# Mutations in a nanobody designed against Paenibacillus Hfq

The target is the RNA-binding protein Hfq from Paenibacillus.

Target sequence: MAPTKAELIQDRRLNTLRKNRAICTIIIMNGARIKGTIDAFDKFVVLIRESKSKQYLIYKHAISTIVTDTAVEFDS

Starting nanobody, numbered sequentially along the chain: QVQLVESGGGLVQAGGSLRLSCAASGATRGIKMMTWFRQAPGKEREFVAAVNLKDGSTTYLPSVKGRFTISRDNAKNTVYLQMSSLKPEDTAVYYCGGLAPVPGSLLVEIIYWGQGTQVTVSS

Predicted starting complex, target first:
Amino acid sequence: MAPTKAELIQDRRLNTLRKNRAICTIIIMNGARIKGTIDAFDKFVVLIRESKSKQYLIYKHAISTIVTDTAVEFDS
Amino acid sequence: QVQLVESGGGLVQAGGSLRLSCAASGATRGIKMMTWFRQAPGKEREFVAAVNLKDGSTTYLPSVKGRFTISRDNAKNTVYLQMSSLKPEDTAVYYCGGLAPVPGSLLVEIIYWGQGTQVTVSS
Repeated sequence: MAPTKAELIQDRRLNTLRKNRAICTIIIMNGARIKGTIDAFDKFVVLIRESKSKQYLIYKHAISTIVTDTAVEFDS
Repeated sequence: QVQLVESGGGLVQAGGSLRLSCAASGATRGIKMMTWFRQAPGKEREFVAAVNLKDGSTTYLPSVKGRFTISRDNAKNTVYLQMSSLKPEDTAVYYCGGLAPVPGSLLVEIIYWGQGTQVTVSS
């Protein structure tokens, strides 16, 4: 299946956050908040790290929004 | 809160055997899968083996299949990796991982990691 424009934009934003090691808060559709840095992602999931001993695996379609508190250059 | 502690690593000659242990403590009832990963210096962490704690099924990295066996002791909350016919390329820090659900979410999972145990296989 070909990705939509929205999916391509999301992947670009995720990759920028991952490369910059930006501290993010991922807000889930149910209201839960998960804070950490993005280690990896693929078409379906995002892997966010809270600490050396703890990560979260989050299905992309469960994500409502991704917020960062720091000024981070997105894209390129 | 779950803590995972690996043990059993060490120095062994090629062709030898080691048994790694991963002791789980804390809120372990929610863990649905236990894994072993390894990381050699300068390389990415590599999947080695997994056991599904619900049905007992196992999965292995092809290069270790037939040489490594993952198993569990439910009474001790411990998972093992029996390593046989060890090769110098098996040299790495071995990490135990545990996969658990987040309460209230079907689409978010927690991955717990231990501190690692060093395995060195000399030729």

All structures and outcomes described here come from computation, and no affinity has been measured.

## Ser105→Asn

The first variant carries Ser105→Asn in the binder's CDR3 loop and is predicted to bind more weakly than the starting design. The original serine only grazes the target's Asn30. Asparagine offers a longer polar side chain, but the variant cannot be placed reliably on the target, so its contacts cannot explain the loss. The starting sequence remains the working design.

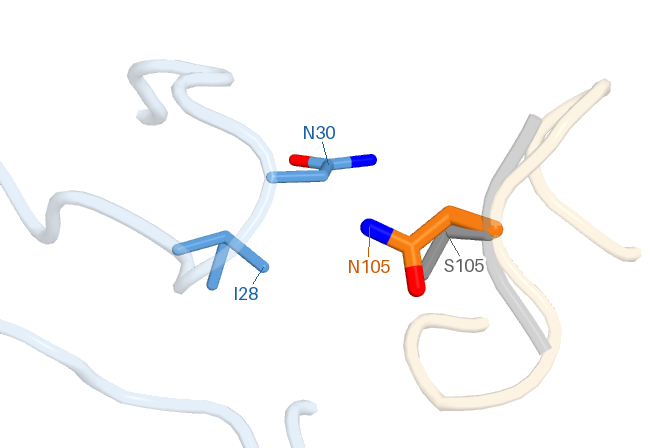
Ser105→Asn near target Ile28 and Asn30, with the old side chain in gray, the new one in orange and target residues in blue. Only one of the repeated predictions is pictured each time, with dashes for its possible hydrogen bonds; the text follows the consensus of the predictions, so the two can differ.

## Leu107→Ile

With Leu107→Ile, also in CDR3, computed binding goes down sharply. The binder's leucine forms a backbone-to-backbone hydrogen bond with target Tyr59 and rests against Tyr59 and the helical residues His61 and Ala62. Isoleucine has the same volume but branches closer to the backbone, which may disturb both the hydrogen bond and the fit. The variant yields no dependable pose in which to check this, and leucine stays.

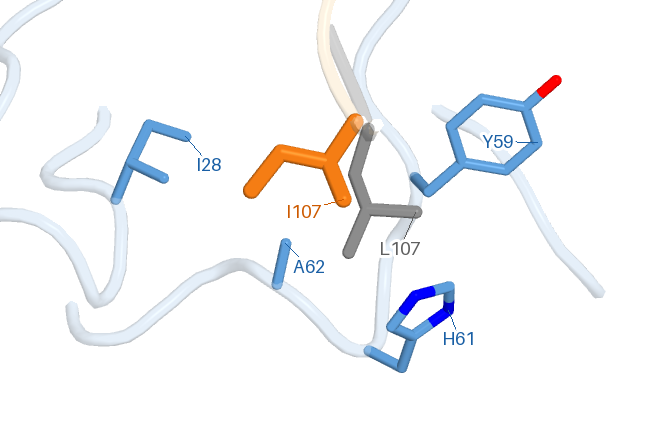
Leu107→Ile with target Ile28, Tyr59, His61 and Ala62.

## Val108→Trp and Ile111→Ser

Combining the CDR3 mutations Val108→Trp and Ile111→Ser makes the modelled interaction much weaker. In the working design, Val108 sits among the target's Ile28, Ile34, Tyr56 and Ile58, while Ile111 pairs its backbone with target Gln55 and leans on Leu57. Tryptophan could overfill the first site, and serine could leave the second uncovered. The variant's position on the target is uncertain and the loss cannot be assigned to either mutation, so both are dropped.

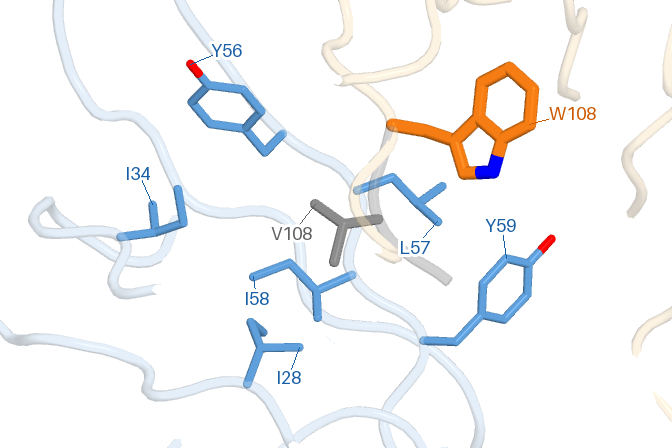
Val108→Trp with target Ile28, Ile34 and Tyr56 through Tyr59.

## Ser105→Asn and Leu106→Pro

The next variant pairs Ser105→Asn with Leu106→Pro, its neighbor in CDR3, and is predicted to bind more tightly. The binder's Asn105 now hydrogen-bonds to target Asn30, which serine only brushed. Position 106 makes no lasting contact as either leucine or proline.

Since Ser105→Asn alone lowers computed binding, the proline matters in this combination. It may restrict the loop to a shape that suits the target, although its effect without the asparagine is untested. Both mutations enter the working design.

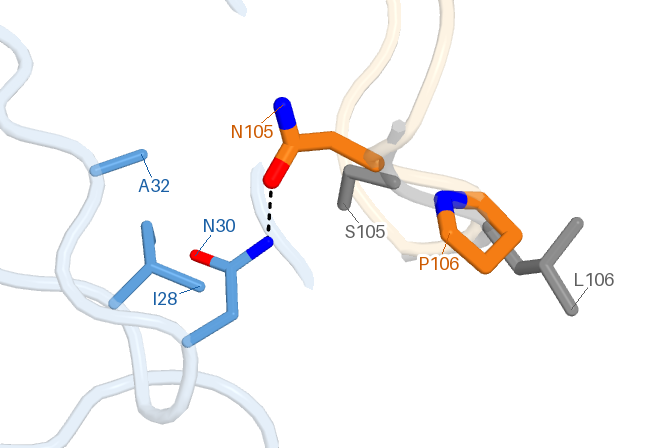
Ser105→Asn and Leu106→Pro near target Ile28, Asn30 and Ala32.

## Val102→Phe

Computed binding goes up again with Val102→Phe in CDR3. Valine hardly reaches the target's Tyr56, whereas phenylalanine lies against Ala32, Ile34 and Tyr56. These strand residues offer a largely nonpolar surface, and the ring probably helps by covering more of it. The binder's Val108 loses its contact with Ile34, a cost the new packing appears to outweigh. Phe102 is carried forward.

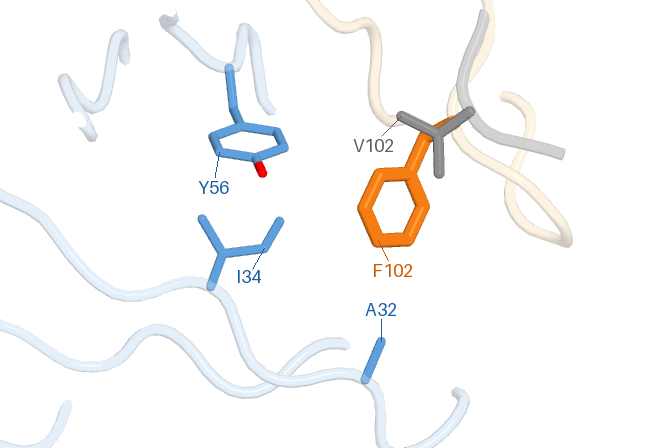
Val102→Phe with target Ala32, Ile34 and Tyr56.

## Pro103→Gln

Pro103→Gln leaves the modelled interaction essentially unchanged. This CDR3 proline has no persistent contact with the target, and glutamine makes only a glancing one with target Ala32. Neither the proline's rigidity nor the glutamine's amide seems decisive here, and the working design keeps proline.

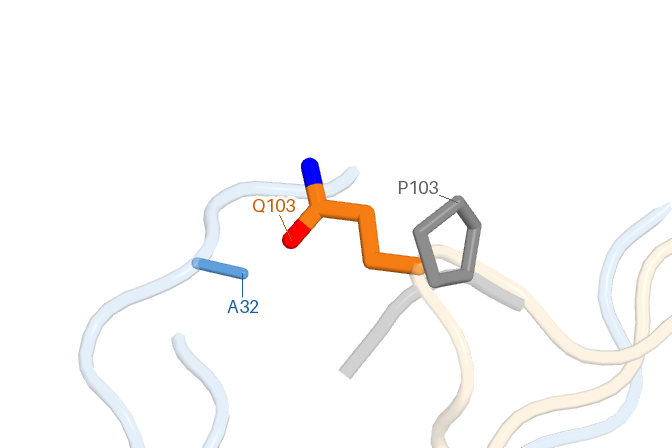
Pro103→Gln beside target Ala32.

## Val108→Asn

The Val108→Asn variant is predicted to bind far more weakly. In the working design, the binder's valine nestles against target Ile28 and Ile58. Asparagine retains the Ile58 contact and gains a hydrogen bond to the backbone of Tyr59, but it no longer packs against Ile28. Next door, the binder's Leu107 loses both its own backbone bond to Tyr59 and its contact with Ala62.

The amide appears to compete with the backbone pairing while covering the nonpolar site less well, so a new hydrogen bond accompanies a net loss. Valine is retained.

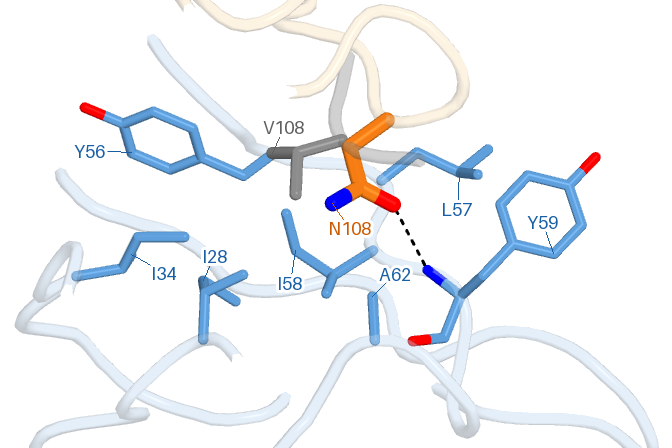
Val108→Asn with target Ile28, Ile34, Tyr56 through Tyr59, and Ala62.

## Ile110→Val

Shortening a CDR3 side chain through Ile110→Val has no appreciable effect on computed binding. Both residues lie against the target's Lys54 and Tyr56. A branched nonpolar group suits the lysine's hydrocarbon stem and the tyrosine ring, and isoleucine's extra carbon seems dispensable. The working design continues with Ile110.

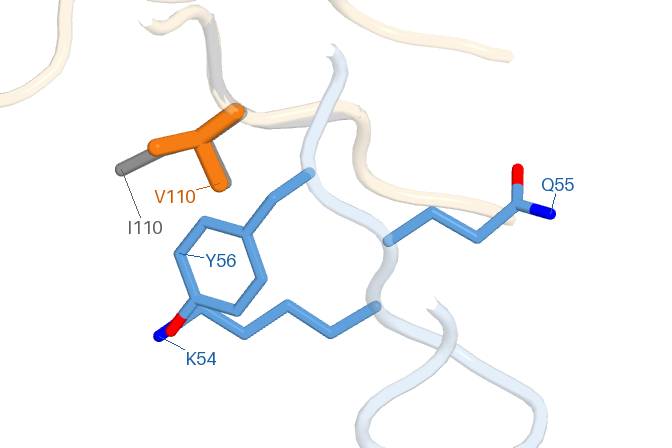
Ile110→Val with target Lys54, Gln55 and Tyr56.

## Phe102→Ser

The modelled interaction gets weaker with Phe102→Ser. The small, polar serine gives up all of the ring's contacts with target Ala32, Ile34 and Tyr56. Elsewhere in the binder, Val108 regains contact with Ile34 and Tyr56, and Asn105 recovers its hydrogen bond to Asn30, which is absent from the working design's model. These adjustments do not compensate, supporting the inference that position 102 benefits from nonpolar bulk. Phenylalanine stays.

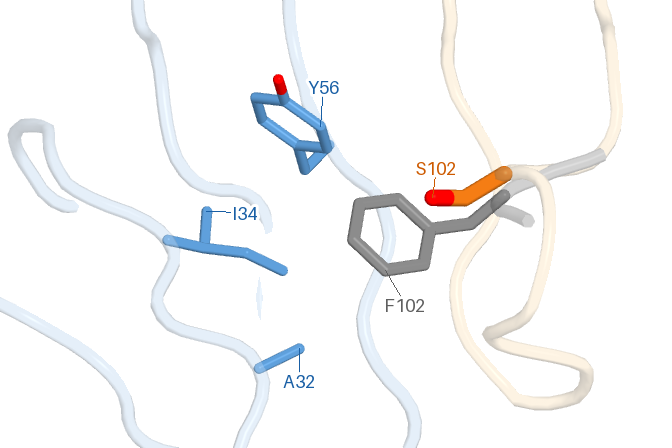
Phe102→Ser with target Ala32, Ile34 and Tyr56.

## Ile111→Ala

Ile111→Ala produces a large fall in computed binding. The binder's isoleucine hydrogen-bonds through its backbone to target Gln55 and presses its side chain against Gln55 and Leu57. Alanine preserves the hydrogen bond but loses both side-chain contacts. Backbone pairing alone therefore seems insufficient at this position, and the mutation is discarded.

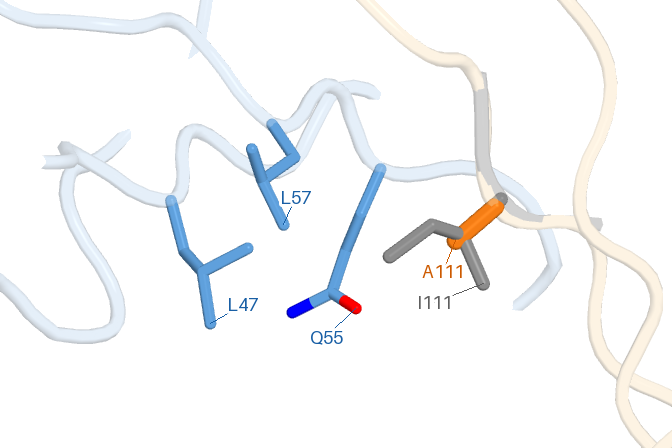
Ile111→Ala with target Leu47, Gln55 and Leu57.

## Gly104→Arg

A variant with Gly104→Arg in CDR3 is predicted to bind about as well as the working design. The glycine backbone forms a hydrogen bond with target Asn30, while arginine has only a marginal contact with that residue. The bond may contribute little, and the long charged side chain finds no firm partner. Glycine remains in place.

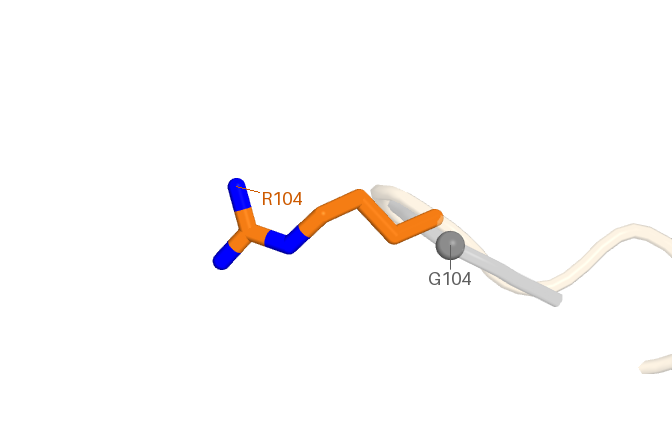
Gly104→Arg, with no target residue close enough to be drawn.

## Gly104→Leu and Ile111→Ser

When Gly104→Leu and Ile111→Ser are introduced together, the modelled interaction gets much weaker. The variant has no trustworthy pose, so it is unclear what becomes of the binder's Gly104 bond to target Asn30, or of the Ile111 contacts with Gln55 and Leu57. Serine is the likelier cause, since position 104 tolerates arginine and position 111 fares badly with alanine. This variant does not separate the two mutations, however, and neither is kept.

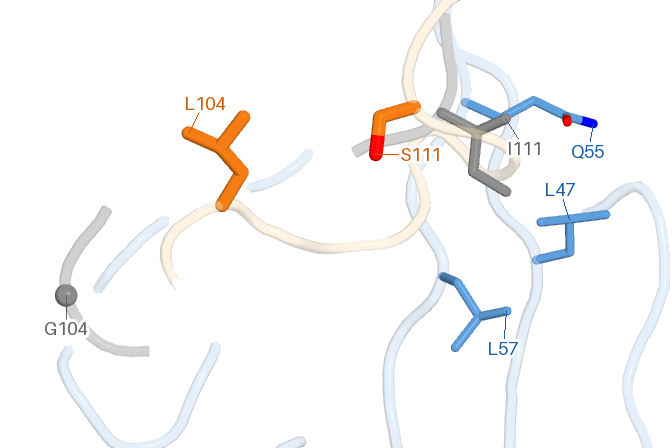
Ile111→Ser and Gly104→Leu laid onto the working design's pose, with target Leu47, Gln55 and Leu57.

## Val108→Tyr

Computed binding drops steeply with Val108→Tyr. The compact valine fits against target Ile28 and Ile58, and an aromatic ring may simply be too large for that space. Crowding remains an inference because no convincing complex emerges for the variant. Together with the asparagine result, it suggests that the site is selective for both size and nonpolar character. Val108 is again retained.

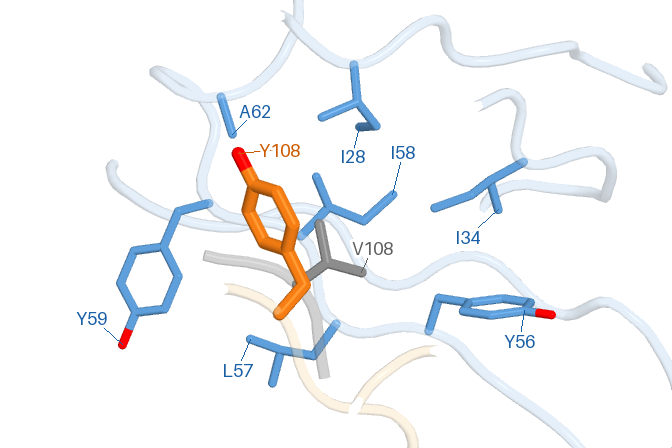
Val108→Tyr laid onto the working design's pose, with target Ile28, Ile34, Tyr56 through Tyr59, and Ala62.

## Ile111→Phe

With Ile111→Phe, the binder is predicted to bind more weakly. Phenylalanine keeps the backbone hydrogen bond to target Gln55 and the contact with Leu57, but loses isoleucine's packing against Gln55. The penalty is smaller than for alanine, which loses both packing contacts. Nonpolar bulk thus seems useful here, with a branched chain fitting better than a flat ring, and isoleucine stays.

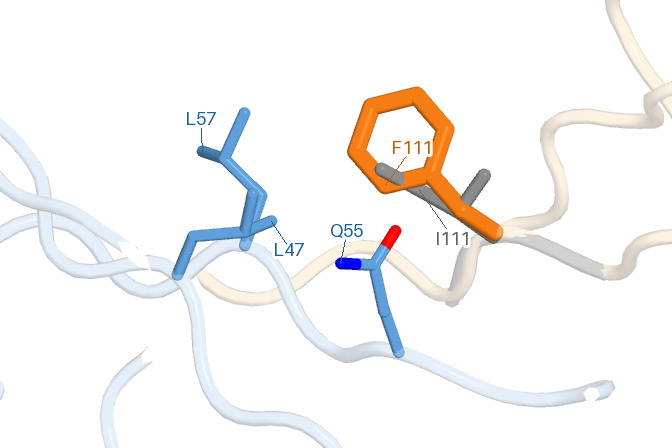
Ile111→Phe with target Leu47, Gln55 and Leu57.

## Glu109→Leu

The CDR3 mutation Glu109→Leu makes the modelled interaction stronger. Glutamate engages target Leu57 only through a backbone-to-backbone hydrogen bond. Leucine preserves that bond and adds side-chain packing against the same residue. The gain plausibly comes from replacing a charged group beside a hydrophobic surface with one that can cover it. Leu109 joins the working design.

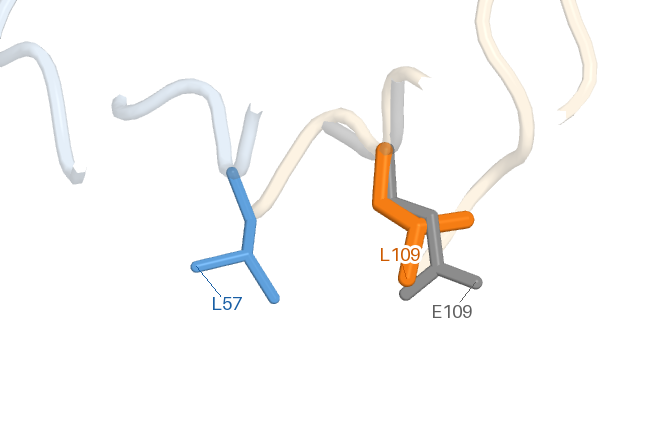
Glu109→Leu beside target Leu57.

## Ile110→Thr

Computed binding goes down with Ile110→Thr. Threonine still rests against target Lys54 and Tyr56, so the contacts alone do not explain the decline. It resembles the tolerated valine in shape but has a hydroxyl in place of one methyl group, which suggests that polarity is the problem. The working design keeps isoleucine.

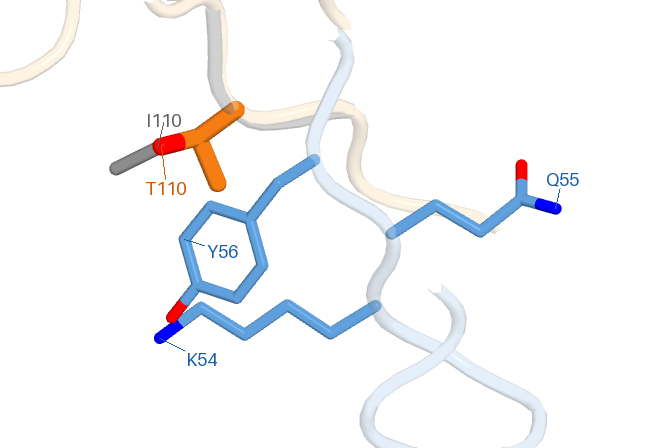
Ile110→Thr with target Lys54, Gln55 and Tyr56.

## Arg29→Gly and Leu99→Ile

Arg29→Gly in the binder's CDR1 and Leu99→Ile in CDR3 together leave computed binding about level. Neither position keeps a stable contact with the target before or after mutation, consistent with both lying outside the interface. Neither mutation is carried forward.

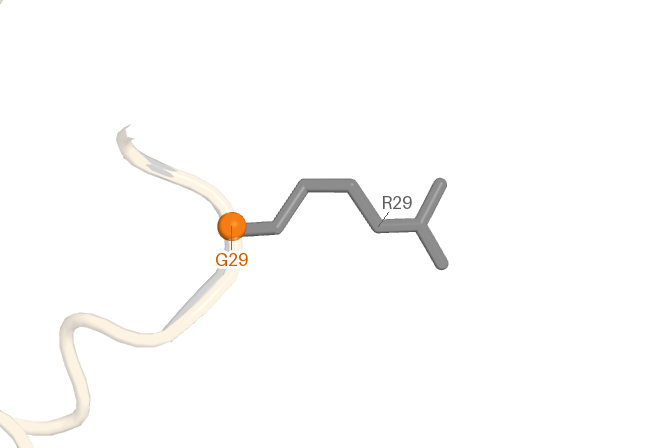
Arg29→Gly, with no target residue near enough to be shown.

## Tyr112→Gln

The modelled interaction gets weaker with Tyr112→Gln in CDR3. The binder's tyrosine lies against target Lys54, whereas glutamine exchanges that contact for hydrogen bonds to target Ser53, including its backbone. Such bonds probably gain little where water can satisfy the same groups, while the ring offers a broad surface to the lysine side chain. Tyrosine is kept.

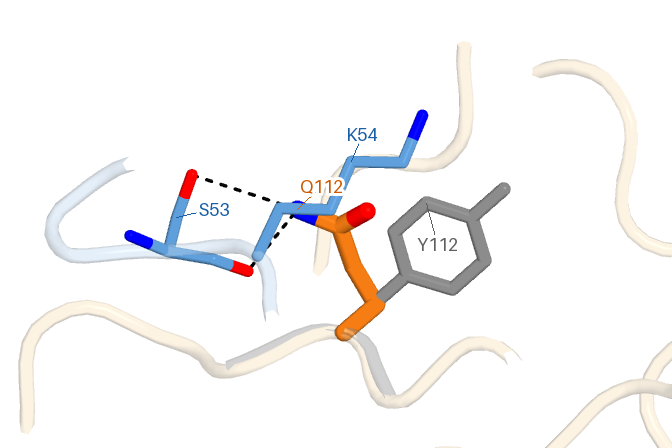
Tyr112→Gln with target Ser53 and Lys54.

## The resulting design

The best design overall carries Val102→Phe, Ser105→Asn, Leu106→Pro and Glu109→Leu. It is predicted to bind much more tightly than the starting nanobody, although confidence in its modelled interface is only moderate.

Final sequence: QVQLVESGGGLVQAGGSLRLSCAASGATRGIKMMTWFRQAPGKEREFVAAVNLKDGSTTYLPSVKGRFTISRDNAKNTVYLQMSSLKPEDTAVYYCGGLAPFPGNPLVLIIYWGQGTQVTVSS

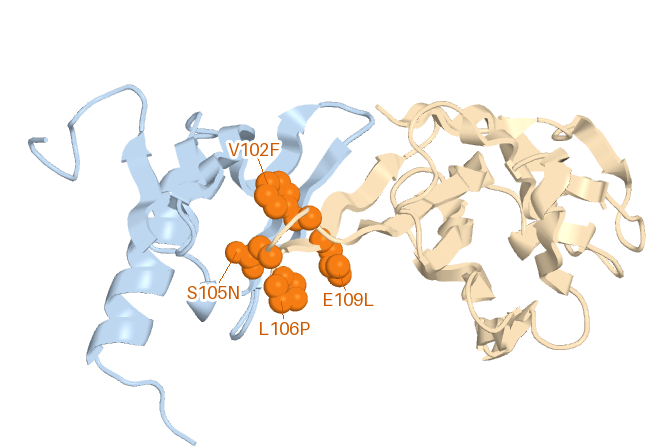
The whole final complex, with the target in pale blue, the binder in pale orange and the side chains that differ from the start as orange spheres.

## What this target wants from a binder

The predictions favor an extended CDR3 that runs along the target's Lys54–Tyr59 strand. Binder residues Leu107, Leu109, Ile111 and the framework Trp113 form backbone hydrogen bonds with target Tyr59, Leu57, Gln55 and Ser53, respectively. Trp113 also hydrogen-bonds to Gln55, and the binder's Gln1 to Lys54, though neither binder position is varied here.

Around this backbone pairing, the models prefer nonpolar side chains of particular shapes. Binder position 102 favors a large ring over target Ala32, Ile34 and Tyr56. Position 107 favors leucine against Tyr59, His61 and Ala62, and position 108 a compact valine against Ile28 and Ile58. Leucine suits position 109 beside Leu57, isoleucine or valine suits 110 against Lys54 and Tyr56, and isoleucine suits 111 against Gln55. Tyrosine at 112 covers Lys54. Asn105 is favored in combination with Pro106, perhaps through loop shape, while positions 103 and 104 appear more permissive.

The predictions argue against isoleucine at 107, aromatic bulk at 108, and either a small side chain or a ring at 111. They also disfavor the polar replacements tried at 102, 108, 110 and 112, even where these add hydrogen bonds.